Scientist: The target is a bacterial CN hydrolase domain-containing protein: MKTIKVGAAILNQTPLDWDGNRARIEKVLVEARTQGVSVLCLPEMCICGYGCEDAFLSPGLQETSLAVLAELLPQTRGMVATFGLPILFRNALFNTVCVVVDSQIERFVAKRFLAGDGLHY

The starting binder is a nanobody, numbered sequentially: EVQLVESGGGLVQPGGSLTLSCAASGFTVSDAFNAWYRQAPGKKRELVAGIFLDGGTYYMDSVKGRFTISRDNAKNSVYLQMNSLRAEDTAVYYCAAFEIFPSGTTYWGQGTLVTVSS

This is the structural model for those sequences.
């Protein structure tokens, strides 16, 4: 079995600063590729920024988050990257992770799990 | 058992229209992020359009204004209306469903070929 390099990023994302948040993620993706990182973990809510609680139910948040994610997909070629974003489901907001493998969305995983999981979300 | 079955592909001239259908069984389409992907020969598969659980939509830039994704919950189906087709739209189109709950499962159809040629 060959070793793989895992990275985690710390980003100072600004709530709803879509262009700025995207630019900071892009810089980290470039840096991770340069360092040969195989798996890169990006922060919770990295796409929209932390502290957007009042805006989470606003129209268009989901569409804009997906559009930013879609623009970032090609930059994950050759690696696995996880992106944090909000998902609204049945009037409840979930902190989710989109797992992207080699430019392709693999799955969305909700961090709030069911049944008594008192998660830090 | 979950299945996604695409239909509606075919040969069409530039400027023409097609409607792709994706019939789902084994899960409820409104409980997933539903998407259409396409893969041209020798190219990577790419996200074309998506419809979120709340009904919000996404389109790649090259298809905005020409393609429309929709969902019919009564038929448990997702559609892609493709208008003003161009040669560059030639690809195998795949229906995908990203079911988030309970456990984050992804489903793919087998694909339907769209050929845009004079």
């Amino acid at each position: 079995m060959k070793t793989i390099k895992v990275g985690a990023a710390i980003l100072n994302q600004t709530p709803l600063d879509w262009d700025g948040n995207r630019a900071r993620i892009e810089k980290v993706l470039v840096e991770a590729r340069t360092q040969g990182v195989s798996v890169l973990c990006l922060p919770e809510m990295c796409i929209c920024g932390y502290g957007c609680e009042d805006a989470f139910l606003s129209p268009g948040l989901q569409e804009t988050s997906l559009a930013v994610l879609a623009e970032l997909l090609p930059q994950t070629r050759g690696m696995v990257a996880t992106f944090g974003l909000p998902i609204l489901f049945r009037n409840a907001l979930f902190n989710t992770v989109c797992v992207v493998v080699d430019s392709q969305i693999e799955r969305f995983v909700a961090k709030r799990f069911l049944a008594g999981d008192g998660l830090h979300y | 058992e979950v299945q996604l079955v695409e239909s509606g592909g075919g040969l069409v001239q530039p400027g023409g229209s097609l409607t792709l259908s994706c019939a789902a069984s084994g899960f409820t389409v409104s409980d997933a992020f539903n998407a259409w992907y396409r893969q041209a020969p020798g190219k990577k598969r790419e996200l074309v359009a998506g419809i979120f659980l709340d009904g919000g939509t996404y389109y790649m830039d090259s298809v905005k204004g020409r393609f429309t994704i929709s969902r019919d919950n009564a038929k448990n189906s997702v559609y892609l209306q493709m208008n003003s087709l161009r040669a560059e739209d030639t690809a195998v189109y795949y229906c995908a469903a990203f079911e988030i709950f309970p456990s984050g499962t992804t489903y793919w159809g087998q694909g339907t070929l769209v050929t845009v040629s004079s």

Where do they meet?

Colleague: The binder's CDR loops cover a target helix bearing Leu66 and strands bearing Ile87, Phe89 and Phe108. All structures and binding effects here are computed, with no experimental test. Each variant builds on the parent, the best design so far.

Scientist: Does the binder mutation p.Gly56Ser weaken or strengthen binding?

Colleague: Neither; predicted binding is steady, so the parent stays. This CDR2 glycine grazes target Glu63, and serine only brushes Gln62 and Glu63.

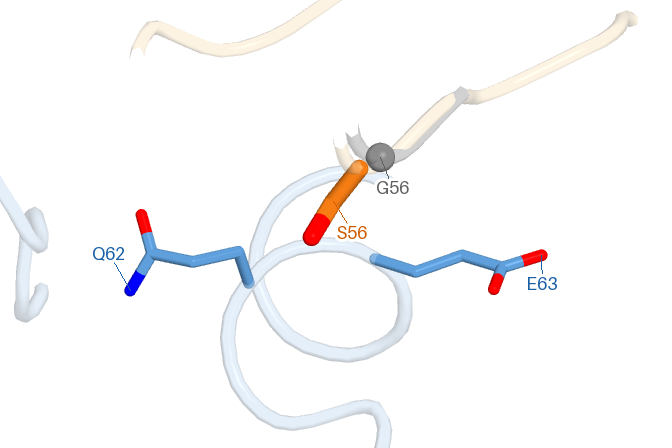
Binder p.Gly56Ser, old residue gray and new orange, with target Gln62 and Glu63 in blue. Each close-up shows one of several predicted models, with close polar atoms joined by dashes; the text goes by what most predictions agree on, which may be fewer bonds.

Scientist: If built, would p.Leu53Phe + p.Tyr58Ser + p.Pro102Ile beat the parent?

Colleague: Probably not; it should fall far short. In the parent, Leu53 rests on target Phe89, Tyr58 covers target Leu66, Ala67 and Ala70, and Pro102 has no stable contact. Serine may leave that helix uncovered, but the variant cannot be placed reliably, and no mutation is isolated.

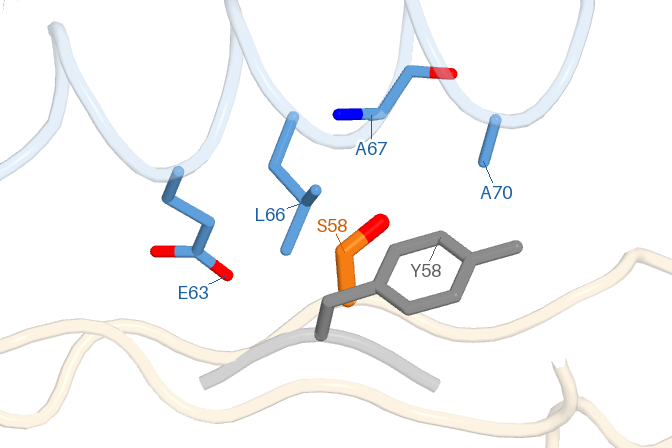
Binder p.Tyr58Ser with target Glu63, Leu66, Ala67 and Ala70.

Scientist: Is p.Leu53Val + p.Tyr58Ile + p.Phe101Lys beneficial, detrimental or neutral?

Colleague: Detrimental, by prediction, with an uncertain pose. Besides changing the same CDR2 positions, it puts a charge where CDR3's Phe101 meets target Phe89, Phe94 and Ala110. Lysine seems ill suited to that nonpolar patch, though any of the three could contribute.

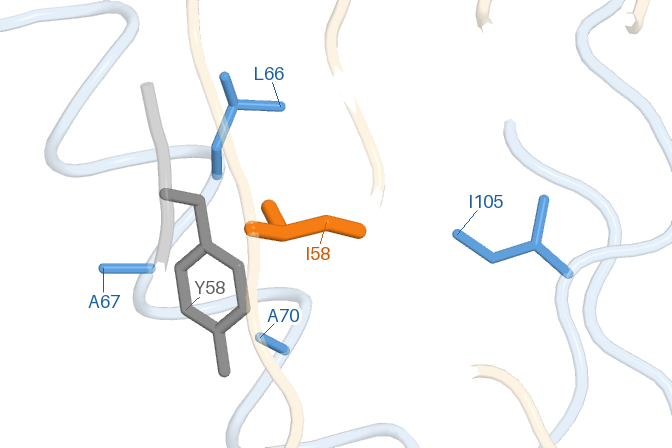
Binder p.Tyr58Ile with target Leu66, Ala67, Ala70 and Ile105.

Scientist: Should we expect p.Ala32Tyr to improve the binder?

Colleague: No, expect a decline. Neither residue at this CDR1 position touches the target consistently, so contacts don't explain it.

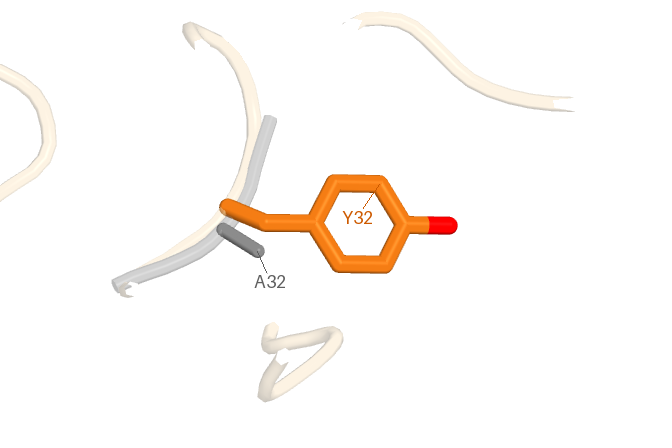
Binder p.Ala32Tyr, with no target residue near enough to draw.

Scientist: Does p.Leu53Trp weaken or strengthen binding?

Colleague: Neither, in the model, so leucine stays. Tryptophan reaches target Ile87 and Phe108 as well as Phe89, and binder Ile100 gains target Ala110. However, binder Phe52 leaves Ile87, and binder Arg45 loses its backbone hydrogen bond to target Gln104, perhaps cancelling the gains.

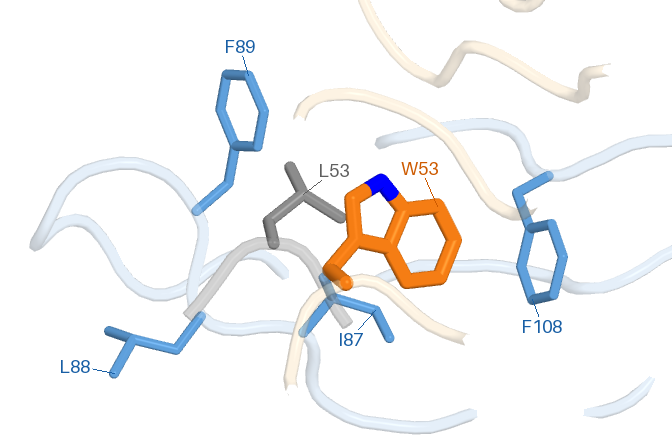
Binder p.Leu53Trp with target Ile87, Leu88, Phe89 and Phe108.

Scientist: Would p.Phe52Leu + p.Thr57Tyr + p.Tyr58Leu beat the parent?

Colleague: Probably not; they're predicted to be even, and the parent stays. Both leucines keep target Leu66, but position 52 loses target Ile87 and position 58 loses target Ala67. Position 57 gives up its backbone hydrogen bond to target Glu63, while framework Tyr37 gains target Gln104 and Ile105. In this combination, the helix apparently accepts smaller hydrophobic partners.

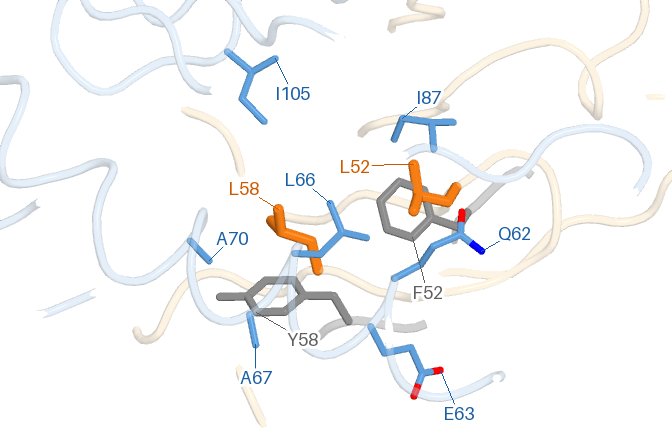
Binder p.Phe52Leu + p.Tyr58Leu with target residues including Gln62, Leu66, Ala70 and Ile87.

Scientist: Choose a label for p.Leu53Met + p.Tyr58Gln + p.Ile100Phe: beneficial, detrimental or neutral.

Colleague: Strongly detrimental, as modelled, with no dependable pose. Methionine changes the partner of target Phe89, glutamine brings polarity to the helix patch, and phenylalanine may crowd target Ile87 and Phe108, where CDR3's Ile100 sits. Their effects can't be separated.

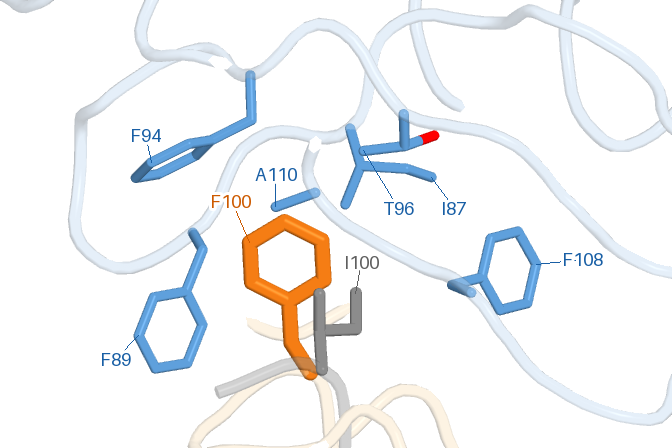
Binder p.Ile100Phe with target residues including Ile87, Phe89 and Phe108.

Scientist: Should we expect improvement from p.Ile100Ser?

Colleague: No, expect a steep decline. Isoleucine nestles against target Ile87 and Phe108, and small, polar serine probably cannot replace that hydrophobic contact. The variant's own placement is unresolved.

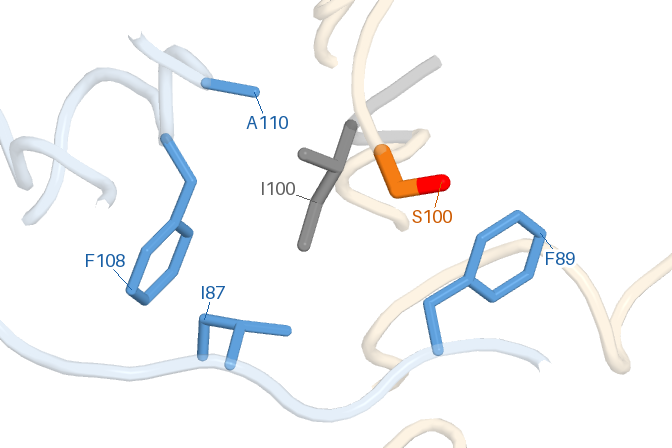
Binder p.Ile100Ser laid onto the parent's pose, with target Ile87, Phe89, Phe108 and Ala110.

Scientist: Does p.Thr106Glu weaken or strengthen binding?

Colleague: It greatly weakens predicted binding. CDR3's Thr106 hydrogen-bonds to the backbone of the target's Glu106. A longer side chain without a hydroxyl may lose that bond and repel the target's glutamate, although there is no trustworthy pose to check.

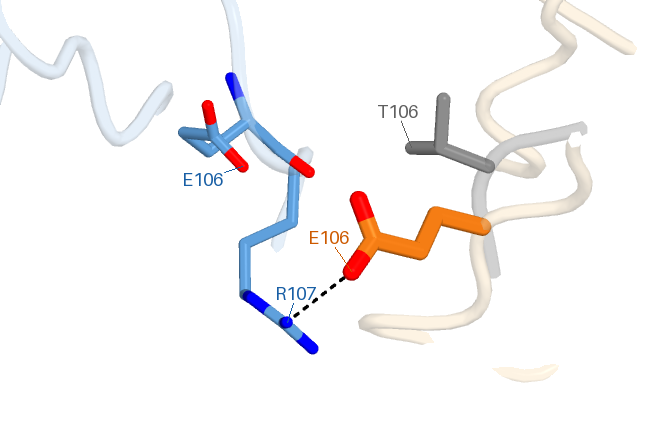
Binder p.Thr106Glu with target Glu106 and Arg107.

Scientist: If built, would p.Phe33Trp beat the parent?

Colleague: Probably not; it's expected to fall short. CDR1's Phe33 bridges target Leu66 and Phe108, whereas tryptophan trades Leu66 for Ile105. Binder Phe98 also loses target Glu106, and binder Gly104 loses its backbone hydrogen bond to target Arg107, suggesting that the larger ring disturbs CDR3.

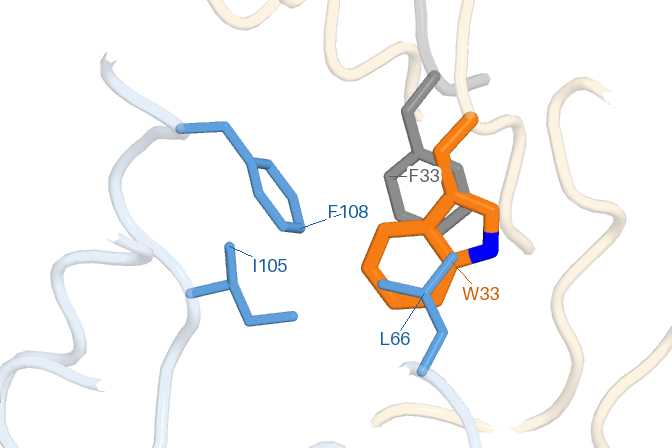
Binder p.Phe33Trp with target Leu66, Ile105 and Phe108.

Scientist: Is p.Phe33Leu beneficial, detrimental or neutral?

Colleague: Detrimental, by prediction. Leucine still meets target Leu66 and Phe108, so lost partners don't explain it. With tryptophan also worse, phenylalanine's size and flat shape may fit best.

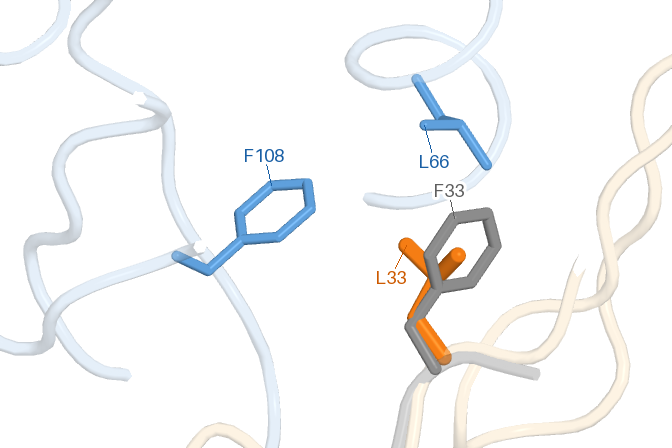
Binder p.Phe33Leu with target Leu66 and Phe108.

Scientist: Should p.Asp31Ile + p.Phe33Leu + p.Gly56Phe improve the binder?

Colleague: No, expect a large decline, and no clear binding arrangement. Isoleucine cannot keep the salt bridge from CDR1's Asp31 to target Arg90, Leu33 is already unfavorable alone, and Phe56 adds bulk near target Glu63. All three may contribute.

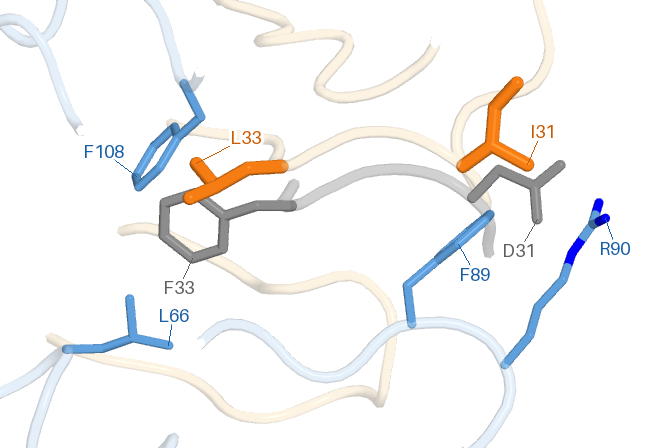
Binder p.Asp31Ile + p.Phe33Leu with target Leu66, Phe89, Arg90 and Phe108.

Scientist: Does p.Phe98Asp weaken or strengthen binding?

Colleague: It weakens modelled binding. CDR3's Phe98 lies across target Ile105, Glu106 and Phe108, while aspartate keeps only Phe108. Binder Phe33 and Tyr37 pick up Ile105, but hydrogen bonds to target Gln104 and Arg107 disappear, and binder Ile100 leaves target Ile87. A short, charged group seems a poor cover for this strand.

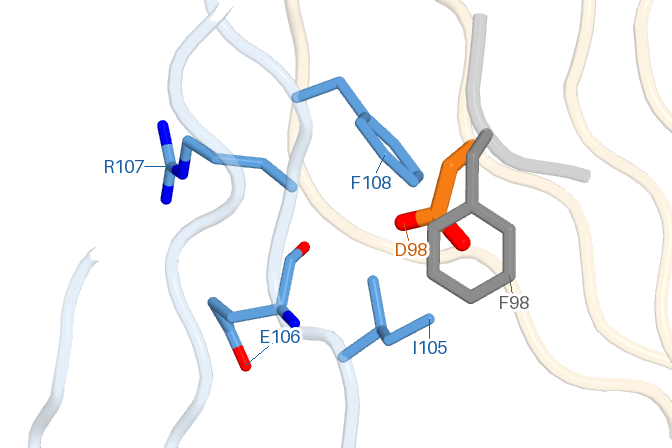
Binder p.Phe98Asp with target Ile105 through Phe108.

Scientist: Would p.Ala32Tyr + p.Phe98Tyr + p.Ser103Gly beat the parent?

Colleague: Most likely, yes; it's predicted to bind better and becomes the parent. Tyr98 keeps the ring's contacts, adds target Arg107 and hydrogen-bonds to target Ile105's backbone. Gly103 newly grazes target Phe108, while Tyr32 has no lasting contact.

In the framework, Tyr37 engages target Gln104 and Ile105, and Leu47 reaches target Leu73. Binder Asp31, Arg45 and Phe101 lose target Phe89, Gln104 and Ala110, respectively. Tyr98's hydroxyl is a plausible contributor, but the gain belongs to the trio, even though p.Ala32Tyr is unfavorable alone.

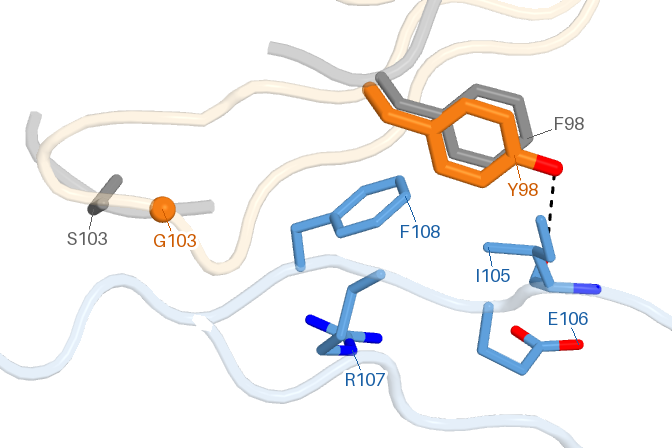
Binder p.Phe98Tyr + p.Ser103Gly with target Ile105 through Phe108.

Scientist: Is p.Asp54Ser beneficial, detrimental or neutral?

Colleague: Neutral, as computed, so aspartate stays. This CDR2 position moves its hydrogen bond from target Gln62 to Glu63, apparently an even exchange, and binder Asp31 regains target Phe89.

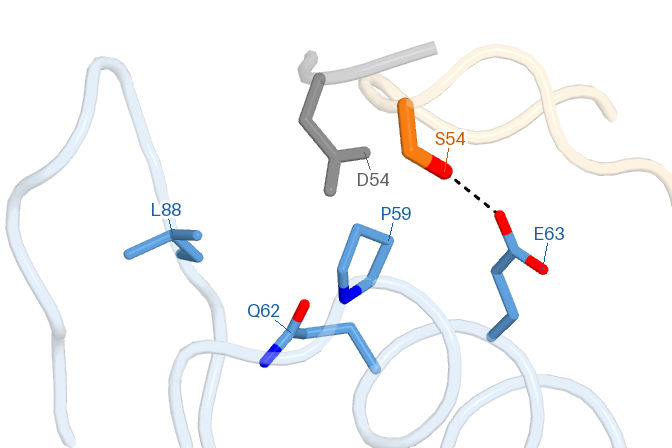
Binder p.Asp54Ser with target Pro59, Gln62, Glu63 and Leu88.

Scientist: Should we expect p.Thr106Ser to improve the binder?

Colleague: Yes, improvement is expected, and it becomes the parent. Serine keeps the hydrogen bond to target Glu106's backbone. Dropping the methyl group might ease the fit, but contacts don't explain the gain: the only addition puts binder Asp54 near the like-charged target Glu63.

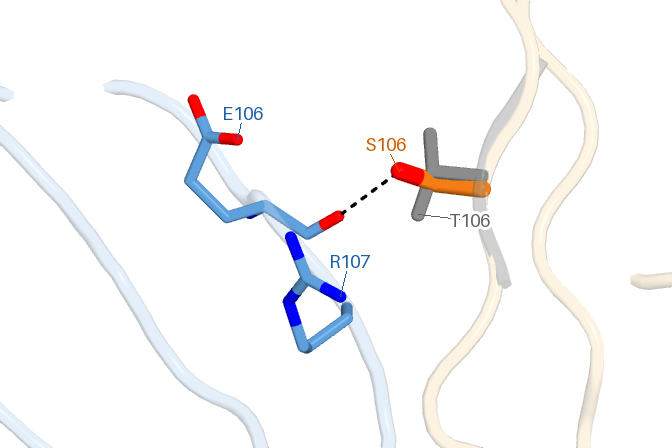
Binder p.Thr106Ser with target Glu106 and Arg107.

Scientist: Does p.Tyr98Asp weaken or strengthen binding?

Colleague: It sharply weakens predicted binding, leaving no convincing pose. Aspartate removes both the ring lying along target Ile105 through Phe108 and its hydroxyl, again suggesting that this strand prefers an aromatic partner.

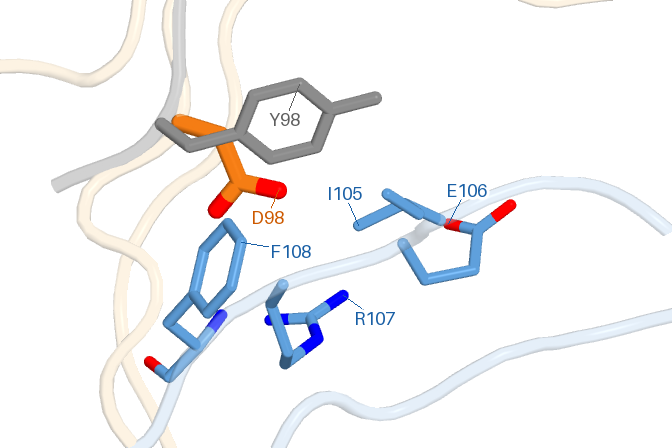
Binder p.Tyr98Asp laid onto the parent's pose, with target Ile105 through Phe108.

Scientist: Which design comes out best overall?

Colleague: The one carrying p.Ala32Tyr + p.Phe98Tyr + p.Ser103Gly + p.Thr106Ser: EVQLVESGGGLVQPGGSLTLSCAASGFTVSDYFNAWYRQAPGKKRELVAGIFLDGGTYYMDSVKGRFTISRDNAKNSVYLQMNSLRAEDTAVYYCAAYEIFPGGTSYWGQGTLVTVSS

It is predicted to bind far better than the start, with moderate confidence in its interface.

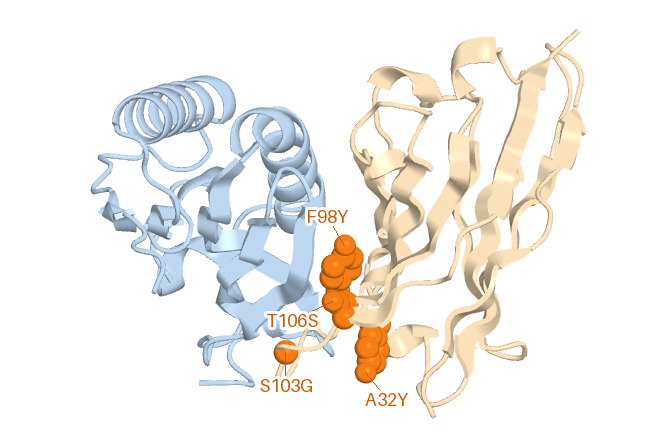
The final complex, target pale blue and binder pale orange, with side chains that differ from the start as orange spheres.

Scientist: What does this target want from a binder?

Colleague: The predictions favor a closely fitted hydrophobic center around target Phe108, made of binder Phe33, Ile100 and an aromatic residue at 98, tyrosine in the best design. Binder Leu53 and Phe101 cover target Phe89, with tryptophan tolerated at 53. Binder positions 52 and 58 offer the helix nonpolar surfaces, either rings or, in one combination, leucines.

Among polar contacts, they favor a small hydroxyl at binder 106, serine over threonine. The best design also keeps binder Asp31's salt bridge to target Arg90 and binder Gly104's backbone bonds to the strand, though neither is tested alone.

They argue against aspartate at binder 98, glutamate at 106, serine at 100, and either leucine or tryptophan at 33. Polar replacements at 58 and lysine at 101 also look risky, but appear only alongside other mutations.